The target was an N-acetyltransferase from Persicobacter.

Target sequence: MMEKRKIEQIHPVLCHRIRQQVMWPDQPLSFVQLDQDEEGIHHGYYTEDKLVGVLSWFFEDGKAQFRKFAVLPEFQSKGIGTELLTYGLDEMRRLSVKQVWCNARIEKSDFYTRFGLERTTERFQRKGKEYVIMRMNLT

Starting minibinder sequence: MEDLIEKLLKLAEDNDDIKVIPKEQPDEVFIFIQKGDIVLQMRVRKEDGKYYLSVRFENLEDIPNSVKDFEFSNLSEKDLEEIFEKAIEVLLK

All structures and binding effects here were computed rather than measured, and may be mistaken.

## Candidate 1: L9→Y, R56→I, E61→N

Together, L9→Y, R56→I and E61→N were predicted to be highly detrimental. Binder R56 had formed a salt bridge with target E8 and rested against target Y46, while the other two positions had no lasting contact. The variant could not be placed reliably, and this candidate alone could not separate the three effects.

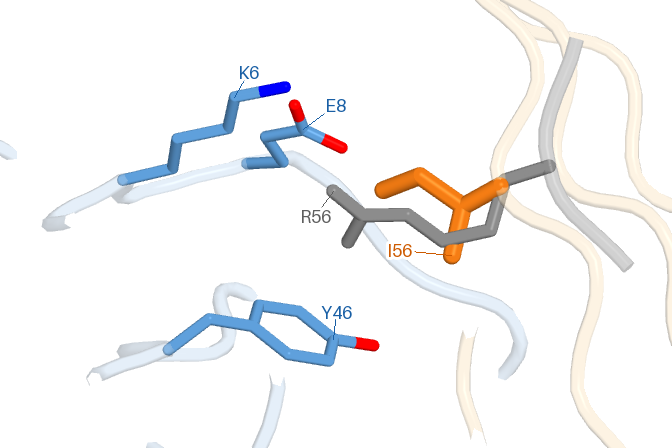
R56→I overlaid on the earlier pose, with the old side chain gray, the new one orange and target K6, E8 and Y46 blue. Throughout, dashed lines are the polar contacts of just the one model drawn; the text counts only contacts that most of the models share.

## Candidate 2: I21→Y

Given I21→Y, binding was expected to fall far short of the starting design. On the binder's first strand, I21 had nestled against target P12 and E38. No dependable binding arrangement emerged with tyrosine, whose larger ring may not have fitted there.

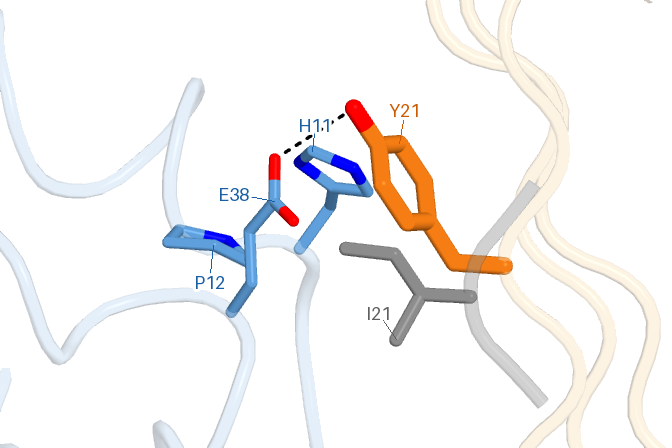
I21→Y beside target H11, P12 and E38.

## Candidate 3: R56→I

For R56→I alone, the prediction was greatly weakened binding, with no trustworthy pose. Isoleucine on this fourth-strand site could not replace arginine's salt bridge to target E8. That loss probably mattered, and could also account for candidate 1.

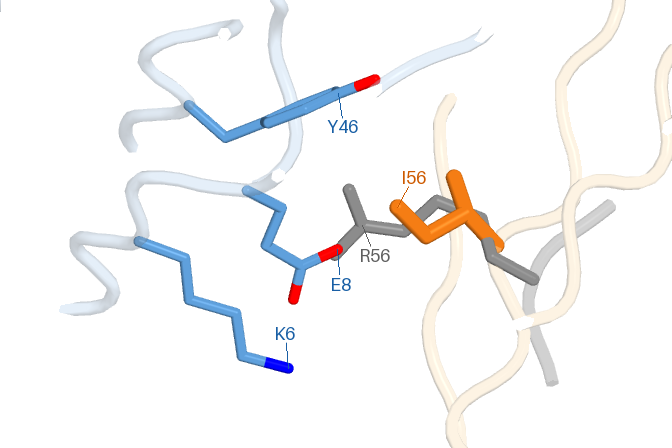
R56→I overlaid on the earlier pose, with target K6, E8 and Y46.

## Candidate 4: Q41→E

In the Q41→E variant, predicted recognition of the target was far poorer than in the starting design. Q41, on the binder's third strand, had touched target I10 and hydrogen-bonded to the backbone of target H11. Glutamate has a similar shape but carries a charge and lacks the amide's hydrogen-bond donor, which may explain why no convincing complex emerged.

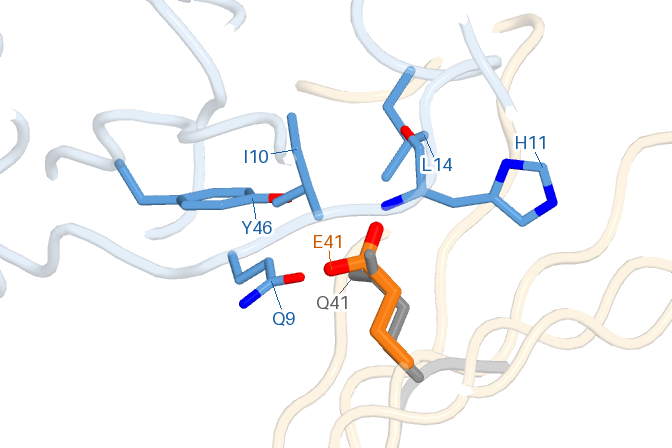
Q41→E overlaid on the earlier pose, with target Q9, I10, H11, L14 and Y46.

## Candidate 5: K19→L

The K19→L variant's computed affinity declined sharply, and its placement was uncertain. K19, on the binder's first strand, had formed a salt bridge with target E38. Leucine's hydrocarbon side chain was presumably a poor partner for this polar spot.

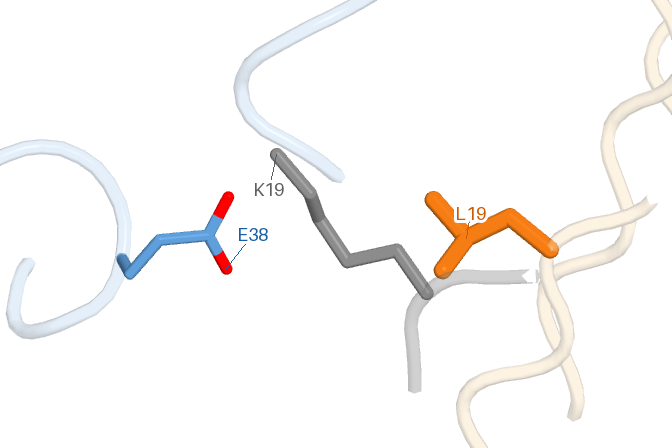
K19→L beside target E38.

## Candidate 6: Q25→R

Modelling judged Q25→R strongly detrimental. Q25 had leaned on target L95 from a binder loop. The variant gave no reliable pose to explain the loss, although a longer, positive side chain may have been unwelcome near target R94.

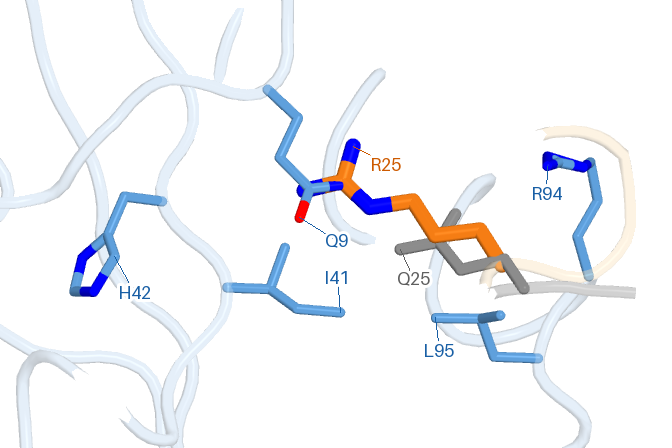
Q25→R overlaid on the earlier pose, with target Q9, I41, H42, R94 and L95.

## Candidate 7: D27→P

With D27→P, the binder was expected to bind less well than the starting design. Its loop residue D27 had formed a salt bridge with target R94, and the variant's position was unresolved. Proline removed that charge, but its restriction of the loop backbone could equally have been responsible.

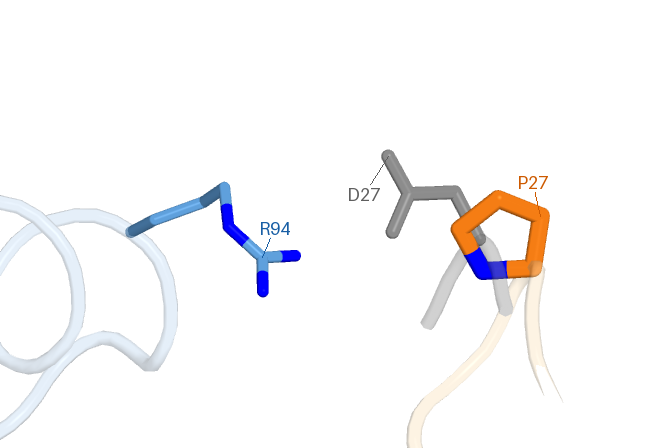
D27→P beside target R94.

## Candidate 8: K19→R, F32→S, N65→D

For K19→R, F32→S and N65→D, the computed call was much weaker binding. Binder K19 had paired with target E38, F32 had covered target Q9, I10 and H11, and N65 had hydrogen-bonded to target R17. No credible pose remained. Losing the ring's broad surface was one plausible cause, though no substitution was isolated.

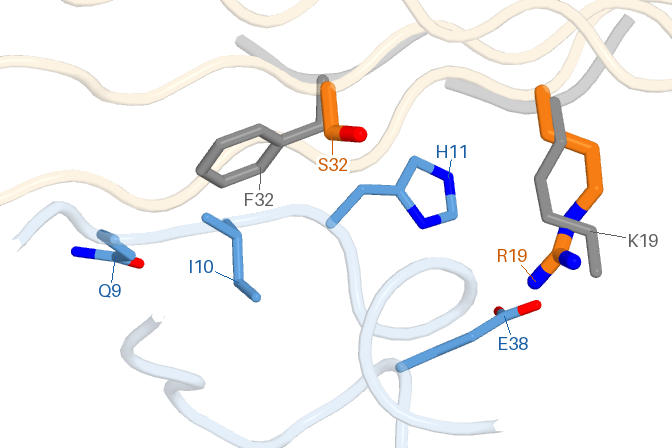
F32→S and K19→R overlaid on the earlier pose, with target Q9, I10, H11 and E38.

## Candidate 9: D69→Y

In the D69→Y variant, predicted recognition improved over the starting design. On the binder's fifth strand, D69 had formed a salt bridge with target K6 but also sat near the negative target D49. Tyrosine lay against K6 instead, probably relieving that repulsion. Binder R56 gained a salt bridge to target D49, and binder Q41 a hydrogen bond to target Y46. The substitution was carried forward.

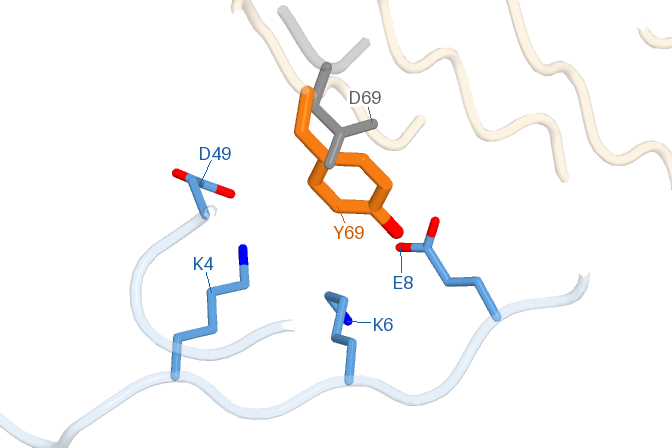
D69→Y among target K4, K6, E8 and D49.

## Candidate 10: P64→A

The P64→A variant's modelled affinity declined relative to the best design so far. In that design, binder loop residue P64 touched target L72 and shared a backbone hydrogen bond with target L51. Alanine met target K50 instead, suggesting that proline's rigid ring had held the loop in a useful shape.

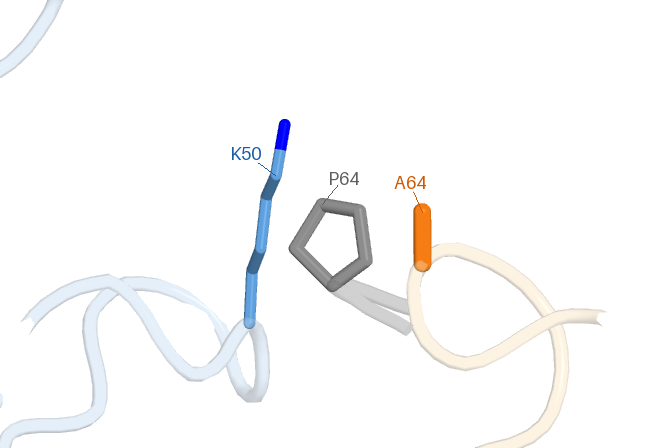
P64→A near target K50, with the old binder overlaid on the new pose.

## Candidate 11: K19→H, E28→K, Y69→Q

The predicted verdict on K19→H, E28→K and Y69→Q was strongly detrimental. Binder E28's salt bridge with target R94 gave way to two neighbouring positive charges. Binder H19 only grazed target H11 and E38, while Q69 replaced packing against target K6 with a hydrogen bond. The charge reversal was a likely contributor, but was never tested alone.

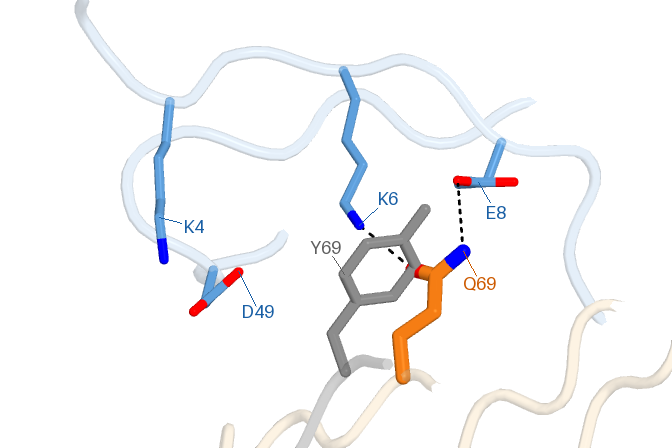
Y69→Q among target K4, K6, E8 and D49.

## Candidate 12: Q41→K

Given Q41→K, binding was expected to fall far below that of the best design so far. Lysine formed a salt bridge with target E8 and a hydrogen bond to the backbone of target Q9, but gave up glutamine's contacts with target I10, H11 and Y46. Since either charge fared badly here, the neutral amide, able both to donate and to accept hydrogen bonds, seemed the better fit.

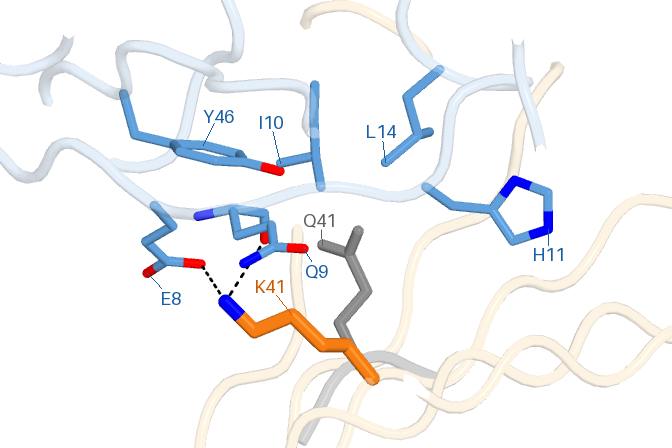
Q41→K among target E8, Q9, I10, H11, L14 and Y46.

## Candidate 13: D27→N, R45→V, N65→E

For D27→N, R45→V and N65→E, predicted binding was essentially unchanged, and none was kept. Binder position 27 lost its salt bridge to target R94, position 65 lost a hydrogen bond to target K50, and position 45 had no lasting contact either way. Gains elsewhere, including a hydrogen bond from the backbone of binder P26 to target R94, may have compensated.

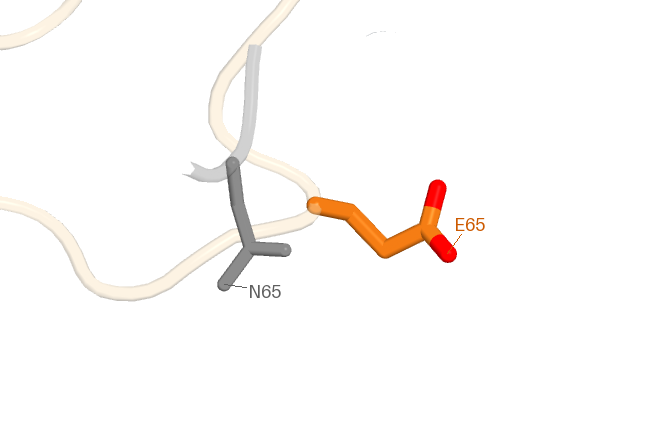
N65→E, with the old binder overlaid on the new pose and no target residue near enough to draw.

## Candidate 14: F32→H

In the F32→H variant, modelled recognition improved over the best design so far. On the binder's second strand, histidine preserved the packing against target Q9, I10 and H11 and added hydrogen bonds to the backbone of Q9 and H11. A flat ring with polar nitrogens apparently suited this accessible stretch of backbone, and H32 was retained.

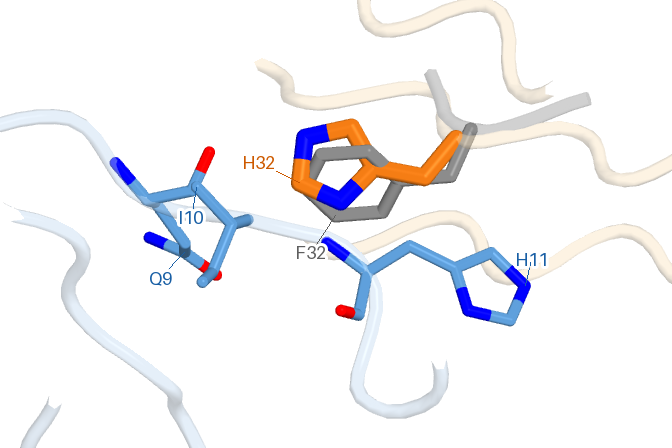
F32→H against target Q9, I10 and H11.

## Candidate 15: Q25→N, D27→E, Q34→V

With Q25→N, D27→E and Q34→V, computed affinity rose above that of the best design so far, and all three were kept. The binder's two loop positions let go of target L95 and R94, while V34, a good strand former, maintained contact with target H11 and V13.

The pose also shifted. Binder K23 gained a hydrogen bond to target Q9, E28 a salt bridge to target R5, and R43 a hydrogen bond to the backbone of target E3, while binder I21 left target H11, P12 and E38. The benefit may have come from this reseating, and could not be assigned to one substitution.

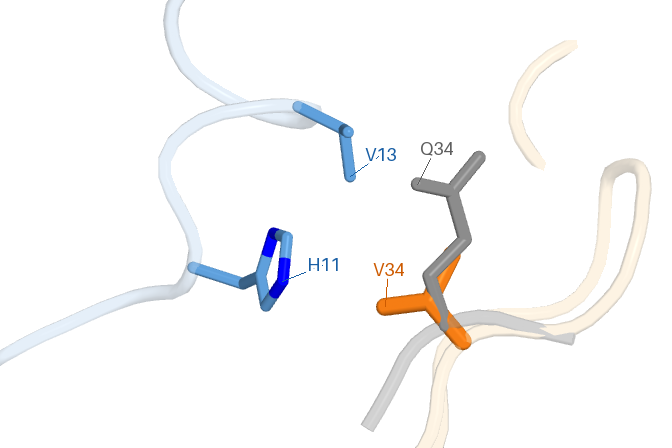
Q34→V beside target H11 and V13.

## Candidate 16: S66→L

S66→L was predicted to be highly detrimental. Neither residue made lasting target contact from this binder loop, so direct contacts did not explain the result. The effect may have been indirect, as binder K23, R43 and R45 lost interactions with target Q9, E8 and M2, respectively, despite gains elsewhere.

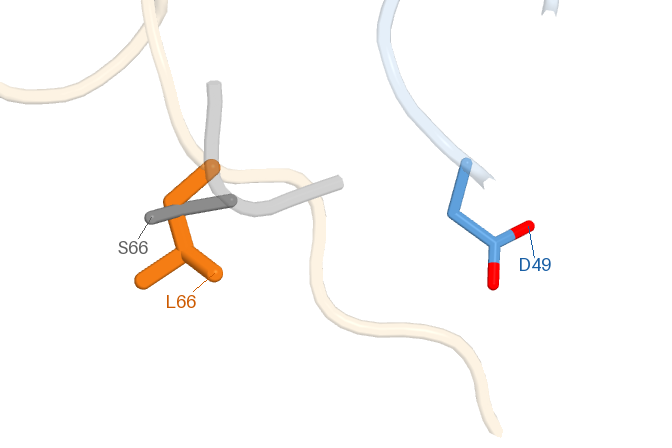
S66→L near target D49.

## The resulting design

Candidate 15 was the best overall, carrying Q25→N, D27→E, F32→H, Q34→V and D69→Y. It was predicted to bind far better than the starting design, with a confidently modelled interface.

Final sequence: MEDLIEKLLKLAEDNDDIKVIPKENPEEVFIHIVKGDIVLQMRVRKEDGKYYLSVRFENLEDIPNSVKYFEFSNLSEKDLEEIFEKAIEVLLK

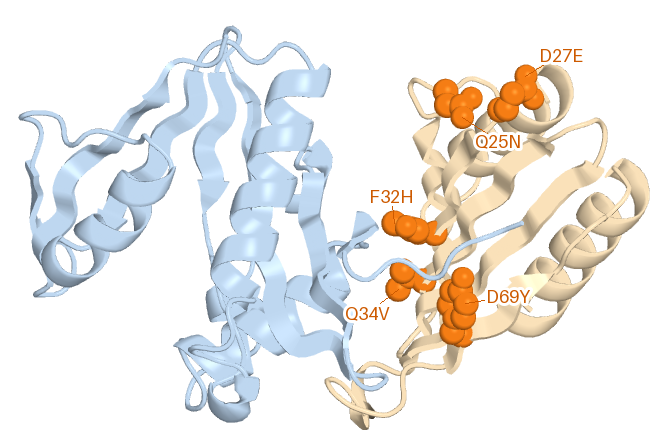
The final complex, with the target pale blue, the binder pale orange and the substituted side chains as orange spheres.

## What the predictions favored

The predictions favored polar binder side chains along target Q9 to H11: a hydrogen-bonding ring at position 32, and a neutral amide at 41 that also reached target Y46. Beside them, hydrophobic binder residues V34, V39, L60 and I63 covered the target helix around V13 and L14. Binder arginines at 43 and 56 paired with target E8, and glutamate at 28 with target R5. Also favored were lysine at 19 near target E38, proline at 64 against target L51 and L72, and tyrosine rather than aspartate at 69, finally resting on target K4.

The binder changes to avoid, by these predictions, were either charge at 41, aliphatic replacements at 19 or 56, a bulky ring at 21, arginine at 25, proline at 27, alanine at 64 and leucine at 66.